# Tuning a nanobody's interface with the protease Prp

The target is the ribosomal processing cysteine protease Prp from Proteinivoraceae.

Target sequence: MVKVSFKKEKENYVGYEIVGHSGYSQHGEDIVCAAISALAQTTLLGIKKLVTEDLTYDVRSGYLKVTYPKKLTEKQRADVNLLTEAMFLGLREIEKQYEKYLKVSIVSI

Starting nanobody (VHH), numbered sequentially along the chain: EVQLVESGGGLVQTGDSLRLSCAASGSFVPFYSMAWFRQAPGKQRELVARVGALGSTDYADFAKVRFTISRDTAKQTVYLQMSSLRPEDTAVYYCAVEDIMKAYWGQGTQVTVSS

Co-folded model of the target and the binder:
């Protein structure tokens, strides 16, 4: 099972975390894991290249964590929220079809 | 696609130092963790050390004191500085680049430590 959690402070996303997988996969034939990876990496790339370089992230087999800067302009905050919301909505649609393999949650802080 | 070029292995004596390097290329490599694993004959491949894209490190217990992992982010090259080498460090050392879903592996470089 892959667990994706999004962290929110009031109405603003502050980051996301993905945990799970069977360790070092030689295949990558799990289409659910491939879809999750594509959404998560596209969101990370999009924020880094289009919004702000000032991200904290760690990507390794079975683990991904992205933390957004606390200090963002109003435009940067809106853009980060939009990109992160798109990722969340995509993952929720995958979860509906693959409940045994994916759990998506929002954690308020 | 990820490509890996390893170098730096060889035959050394107990107590010597050795530096391994691995250059990685690929569009998403700047986001991925890089790691060194090792495999002695008849044993399972084991983590030696890992370094994240932003510099965080993780070491196996046997490596914490004697080995140092580092990464040149401009070249996307990972290094393993091995000090006070022992015969039990004899193994093939593999470079890895870690996507969330899979690892990309180098061909391996032999390290042999004689008594």
């Amino acid at each position: 099972m892959v667990k994706v959690s999004f962290k929110k402070e009031k109405e603003n996303y502050v980051g996301y975390e993905i945990v799970g997988h069977s360790g070092y996969s030689q295949h990558g034939e799990d289409i659910v894991c491939a879809a999750i990876s594509a959404l998560a990496q596209t969101t990370l790339l999009g924020i880094k290249k289009l919004v702000t370089e000032d991200l904290t992230y760690d990507v390794r087999s079975g683990y991904l964590k992205v933390t957004y800067p606390k200090k963002l302009t109003e435009k940067q905050r809106a853009d980060v929220n939009l990109l992160t919301e798109a990722m969340f909505l995509g993952l929720r649609e995958i979860e509906k079809q693959y409940e045994k393999y994916l759990k998506v949650s929002i954690v308020s802080i | 696609e990820v490509q890996l070029v390893e170098s730096g292995g060889g035959l050394v004596q107990t107590g010597d130092s050795l530096r391994l390097s691995c250059a990685a290329s690929g569009s998403f490599v700047p986001f991925y963790s890089m790691a060194w694993f090792r495999q002695a004959p008849g044993k399972q491949r084991e983590l030696v050390a890992r370094v994240g894209a932003l510099g965080s490190t993780d070491y196996a217990d046997f490596a914490k004191v004697r080995f140092t992992i580092s990464r040149d982010t401009a070249k996307q090259t990972v290094y393993l500085q091995m000090s006070s080498l022992r015969p039990e460090d004899t193994a093939v050392y593999y470079c890895a680049v870690e996507d969330i879903m899979k690892a990309y592996w180098g061909q391996g470089t032999q390290v042999t430590v004689s008594s």

All structures and binding outcomes described here are computed predictions, not measurements.

## The binding loops against helix and strands

The first mutant carries F28T in CDR1, and the predicted verdict is strongly destabilizing for binding. The binder's Phe28 rests against Leu45 on a target helix, whereas the threonine mutant cannot be placed reliably on the target. A short, partly polar side chain probably cannot replace the ring's hydrophobic contact. The starting design remains the parent sequence, the best design so far and the basis for the next edit.

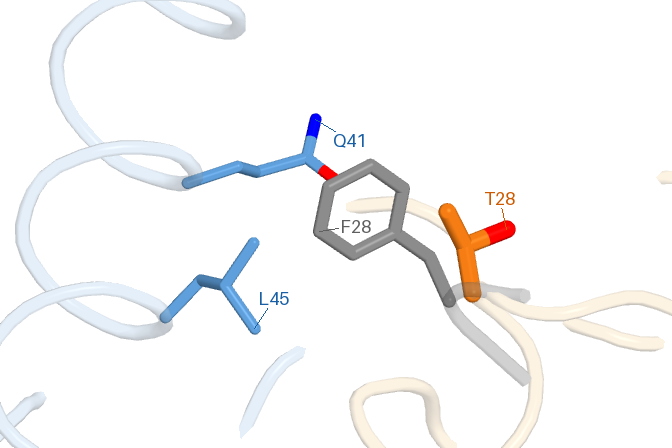
F28T overlaid on the parent's pose, with the old side chain in gray, the new one in orange, and target Gln41 and Leu45 in blue. In every panel, a dashed line is a polar contact in that particular model; a bond that most other predictions lack is treated as absent in the text.

The CDR2 mutant L54F is classified as sharply affinity-reducing in the prediction. The binder's Leu54 lies against Thr56 and Tyr57 on a target strand. With phenylalanine no dependable binding mode emerges, perhaps because the larger, rigid ring fits poorly there. Leucine stays.

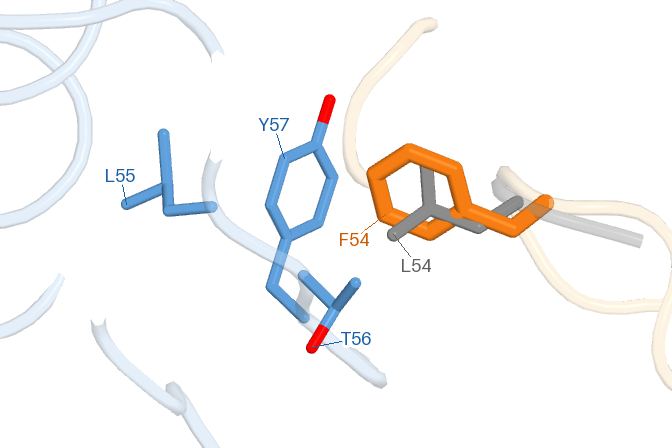
L54F beside target Leu55, Thr56 and Tyr57.

I100L in CDR3, compared with the parent sequence, is predicted to preserve affinity. Both isomers contact target Ile18, Tyr63 and Leu64 and keep a backbone hydrogen bond with target Gly62. Leucine trades contact with target Ser37 for packing against Gly62. This largely hydrophobic site seems to accept either shape, and without a gain the edit is set aside.

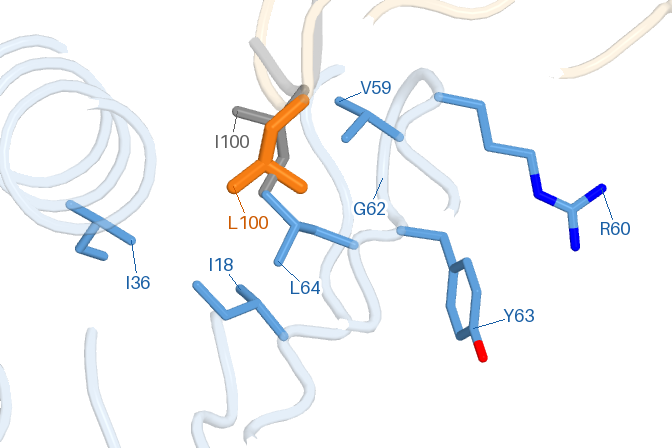
I100L among target Ile18, Gly62, Tyr63 and Leu64.

The computed effect of L54A on binding is severely detrimental. Alanine removes most of the side chain that meets target Thr56 and Tyr57, and the mutant's placement is uncertain. Since both a larger and a smaller residue fare badly, the position appears to need something close to leucine's size and shape.

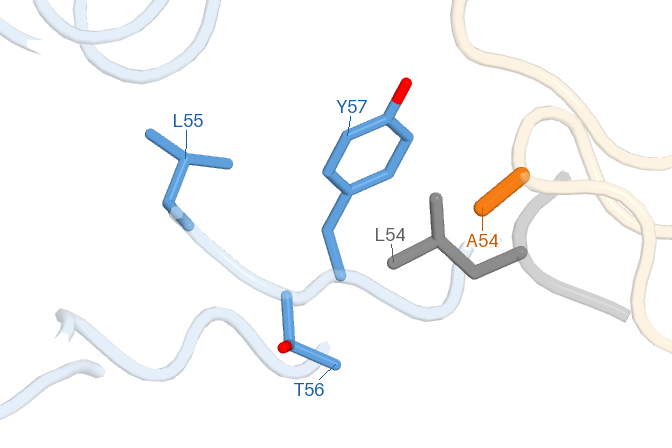
L54A beside target Leu55, Thr56 and Tyr57.

## CDR3 near target Ser61 and Cys33

For A103I, the modelled verdict is stabilizing for binding. The binder's Ala103 makes no consistent contact with the target, but isoleucine reaches Ser61 in a target loop. The longer side chain probably adds packing where the interface had room to spare. A103I enters the parent sequence.

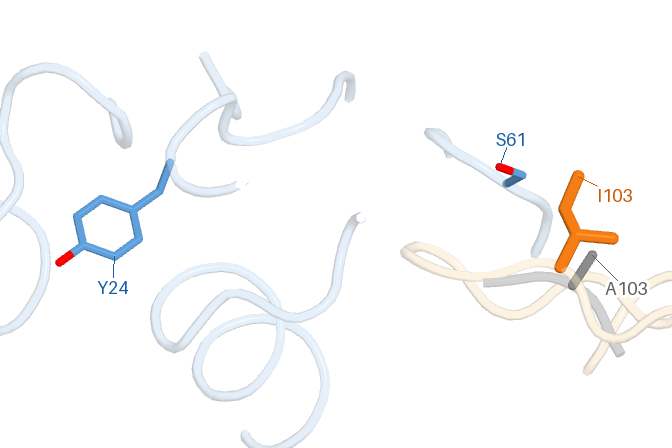
A103I with target Tyr24 and Ser61.

The M101F mutant is predicted to be affinity-enhancing. The binder's Met101 touches target Val2, Cys33 and Ile36, and phenylalanine keeps these while reaching His21 and Ser37. A broad, rigid ring plausibly covers this mostly nonpolar patch better than a flexible chain does.

Other contacts shift too. Binder Asp58 gains a salt bridge to target Arg60, binder Asp99 loses its backbone hydrogen bond with target Ser61, and binder Ile100 loses touch with target Ser37. M101F is carried forward alongside A103I.

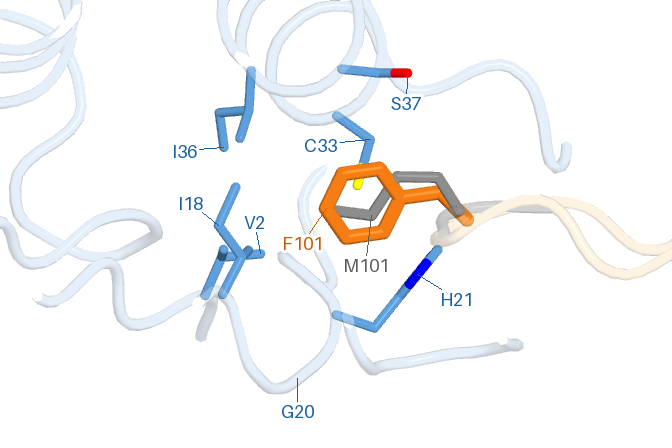
M101F among target Val2, His21, Cys33, Ile36 and Ser37.

## The CDR1 surface

Relative to this parent sequence, S33N is predicted to reduce affinity greatly. The binder's Ser33 pairs backbone to backbone with target Val59, also hydrogen-bonds to that backbone through its hydroxyl, and leans on target Arg60. Asparagine yields no trustworthy complex, possibly because its longer side chain crowds this close approach. Serine is retained.

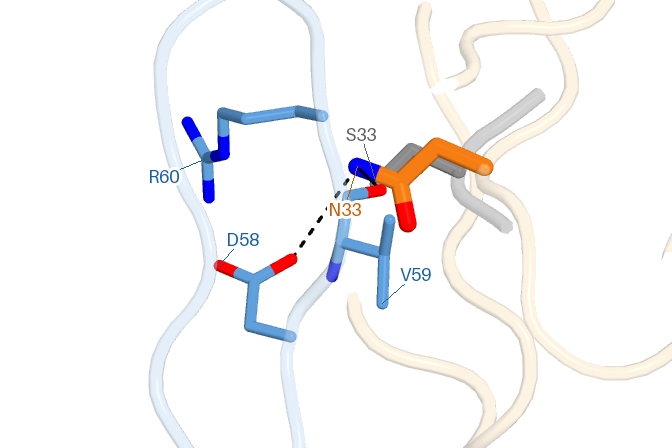
S33N next to target Asp58, Val59 and Arg60.

The expected effect of P30R on binding is neutral. The binder's Pro30 only grazes target Tyr57, and arginine merely brushes target Leu45, Lys49 and Tyr57, which suggests a peripheral position. The salt bridge from binder Asp58 to target Arg60 disappears at no evident net cost. The edit is not kept.

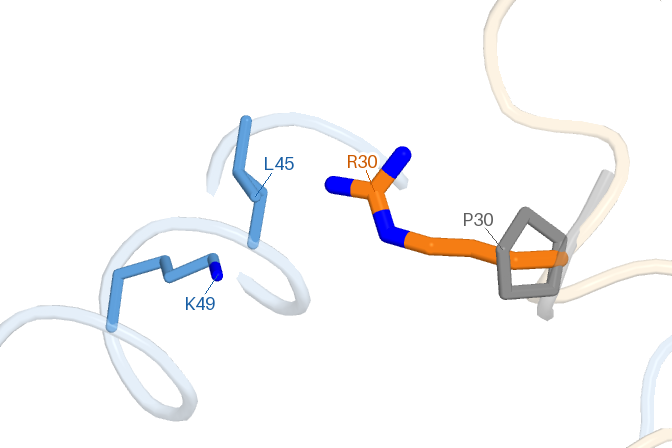
P30R near target Leu45 and Lys49.

For F31Y, the computed verdict is neutral for binding. The binder's Phe31 sits against target Leu44, Leu45, Lys48 and Tyr57, and tyrosine retains all but Leu45. The shared aromatic ring seems to do the work, with no net benefit from the hydroxyl, so Phe31 stays.

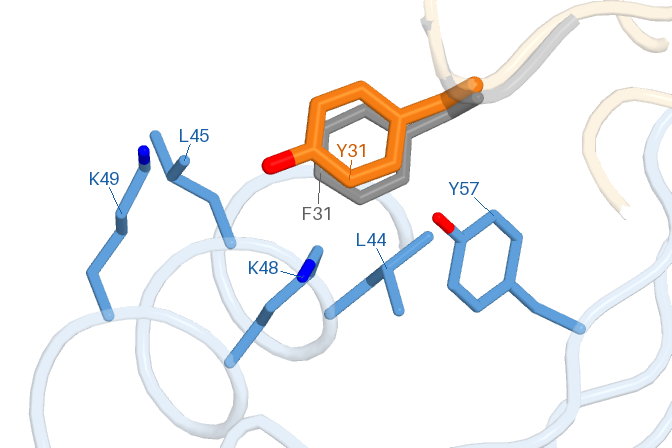
F31Y among target Leu44, Leu45, Lys48 and Tyr57.

## The middle of CDR3

The F101R mutant is classified as affinity-reducing in the prediction. Arginine keeps contact with target Ser37 and picks up Ala34, but gives up the ring's contacts with Val2, His21, Cys33 and Ile36. Binder Glu98 and Asp99 gain hydrogen bonds to the backbone of target Ser61, apparently without making up for the lost hydrophobic packing. Phe101 remains.

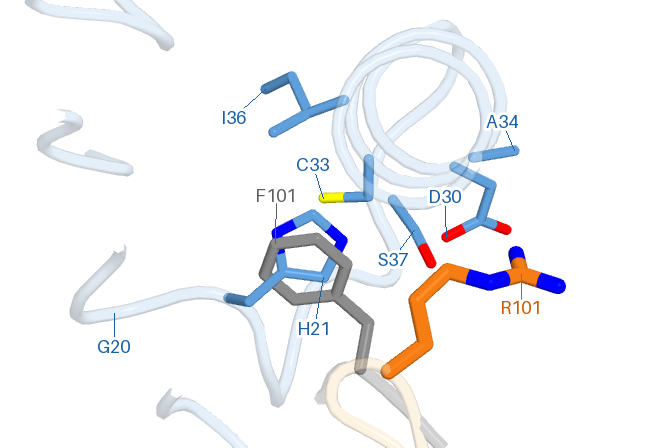
F101R with target His21, Cys33, Ala34, Ile36 and Ser37.

D99A, compared with the parent sequence, is predicted to enhance affinity. The binder's Asp99 hydrogen-bonds to target Gln41, while alanine only skims target Val59, Arg60 and Ser61. The salt bridge between binder Asp58 and target Arg60 also goes, so the contacts do not explain the gain. One possibility is that stripping water from the Asp99 carboxylate costs more than its hydrogen bond repays. D99A joins the parent sequence.

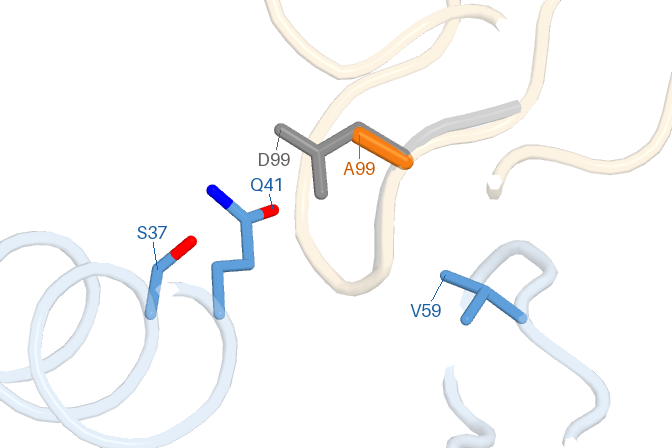
D99A near target Ser37, Gln41 and Val59.

The modelled effect of E98D on binding is detrimental. The binder's Glu98 lies along target Arg60 and Ser61, but the shorter aspartate reaches only Arg60. Binder Ser33 and Arg50 also stop packing against that arginine. Because the charge is unchanged, lost reach is the likely cause, and the edit is dropped.

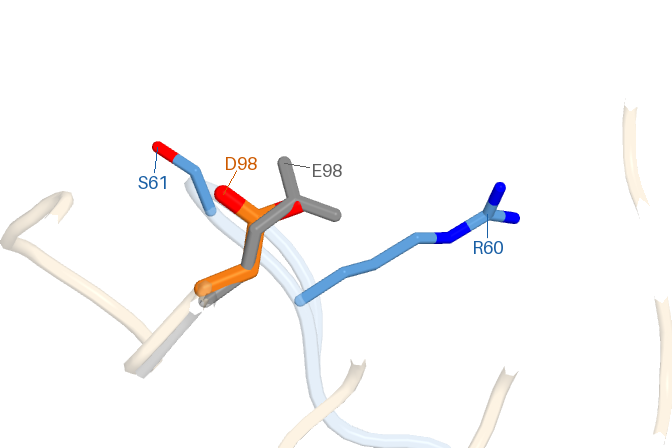
E98D beside target Arg60 and Ser61.

For E98Y, the predicted verdict is strongly destabilizing for binding. Tyrosine touches target Arg60 and Ser61 as glutamate does, but its neighbors are disturbed. Binder Ser33 loses target Arg60, and binder Ile100 exchanges target Ile18 and Tyr63 for the polar Ser37 and Gln41. The bulky ring may push the loop out of its hydrophobic seat, and removing a negative charge near Arg60 may add to the cost. Glu98 stays.

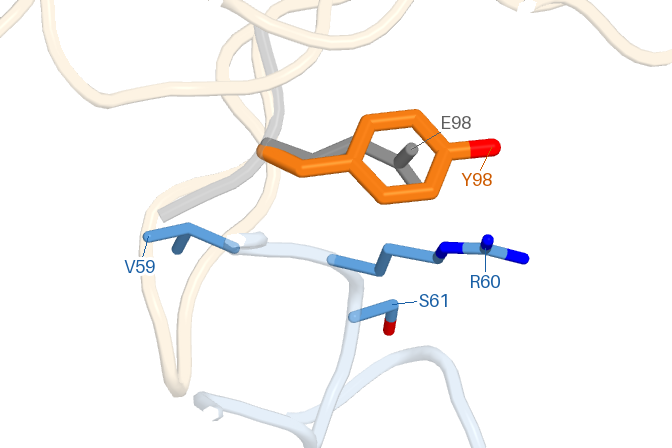
E98Y beside target Val59, Arg60 and Ser61.

The F101H mutant is computed to be affinity-reducing. In the current parent sequence, Phe101 contacts target Val2, Cys33, Ile36 and Ser37. Histidine keeps Cys33 and Ser37 and hydrogen-bonds to the latter, but loses Val2 and Ile36. Elsewhere, binder Ile100 picks up target Ser37 and Gly62, and binder Ala53 leaves target Tyr57. As with arginine, a more polar residue seems a poor trade for nonpolar coverage, so phenylalanine is kept.

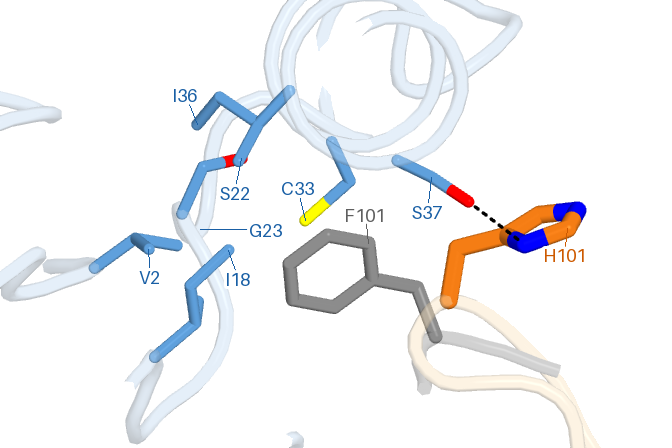
F101H among target Val2, Cys33, Ile36 and Ser37.

## Backbone pairing at target Val59 and Gly62

Against the parent sequence, S33A is predicted to preserve affinity. Alanine loses the hydroxyl's hydrogen bond to target Val59 but keeps the backbone pairing and the contact with target Arg60. Binder Glu98 gains a hydrogen bond to the backbone of target Ser61, binder Ile100 adds packing against target Gly62, and binder Ala53 loses target Tyr57. Read together with S33N, this suggests that small size matters more than the hydroxyl. The parent sequence is unchanged.

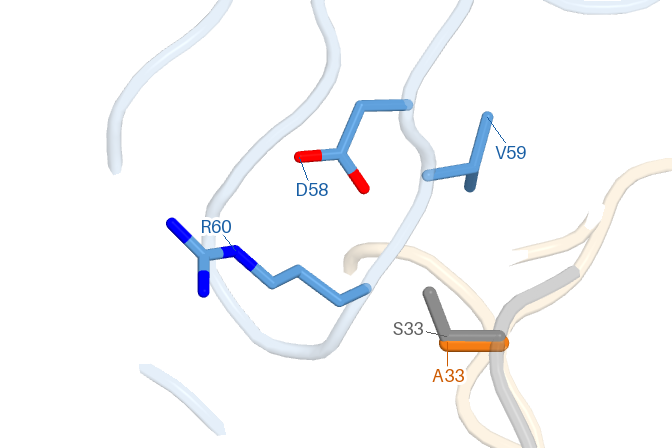
S33A next to target Asp58, Val59 and Arg60.

The expected effect of S33V on binding is detrimental. Valine lacks serine's hydroxyl but keeps the backbone pairing and presses against target Val59 and Arg60. As with alanine, binder Glu98 gains its bond to target Ser61 and binder Ala53 loses target Tyr57, but here binder Arg50 also loses its packing against target Arg60. A branched side chain is probably too wide so near the target strand, and the edit is discarded.

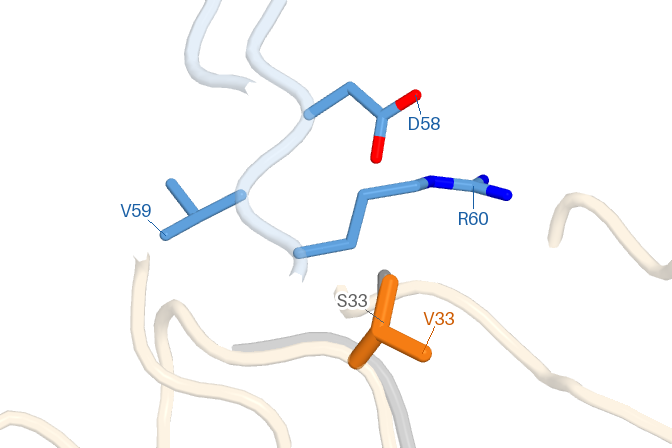
S33V next to target Asp58, Val59 and Arg60.

For I100E, the modelled verdict is destabilizing for binding. Glutamate keeps the backbone bond with target Gly62 and the contact with Leu64, but leaves target Ile18 and Tyr63 to hydrogen-bond with Ser37 and Gln41. Given that leucine is tolerated, the likely problem is placing a charge where the target offers hydrophobic packing. Ile100 stays.

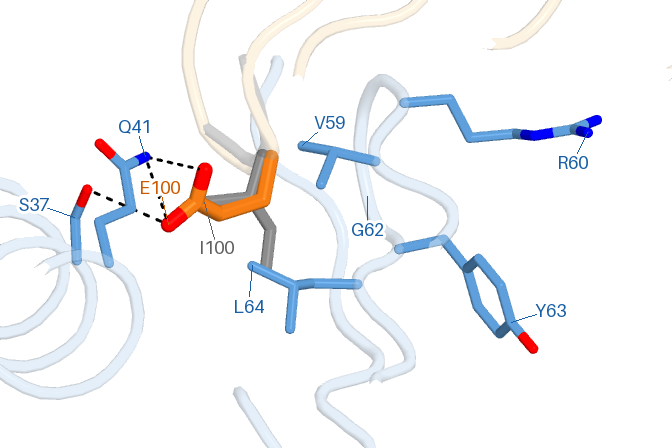
I100E among target Ser37, Gln41, Gly62, Tyr63 and Leu64.

## The interface as a whole

The best design combines D99A/M101F/A103I and is predicted to bind far better than the starting nanobody, with a confidently modelled interface.

Final sequence: EVQLVESGGGLVQTGDSLRLSCAASGSFVPFYSMAWFRQAPGKQRELVARVGALGSTDYADFAKVRFTISRDTAKQTVYLQMSSLRPEDTAVYYCAVEAIFKIYWGQGTQVTVSS

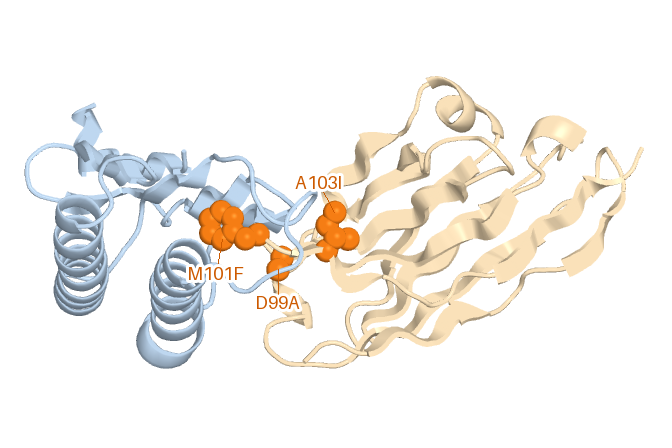
The final complex, with the target in pale blue, the binder in pale orange and the D99A/M101F/A103I side chains as orange spheres.

For this target, the predictions favor well-fitted hydrophobic side chains around close backbone pairing. In the binder's CDR3, that means isoleucine or leucine at 100 against target Ile18, Tyr63 and Leu64, phenylalanine at 101 over target Val2, Cys33 and Ile36, and isoleucine at 103 reaching target Ser61. Alanine is preferred to aspartate at 99, while 98 does best with glutamate beside target Arg60.

In the other loops, the predictions favor phenylalanine at 28 and either phenylalanine or tyrosine at 31 against the target helix, serine or alanine at 33 next to target Val59, and leucine at 54 on target Thr56 and Tyr57.

They disfavor replacing the binder's ring at 28 with threonine, enlarging 33, and resizing 54 or 98 in either direction. They also disfavor polar or charged residues at 100 and 101, even when these bring new hydrogen bonds.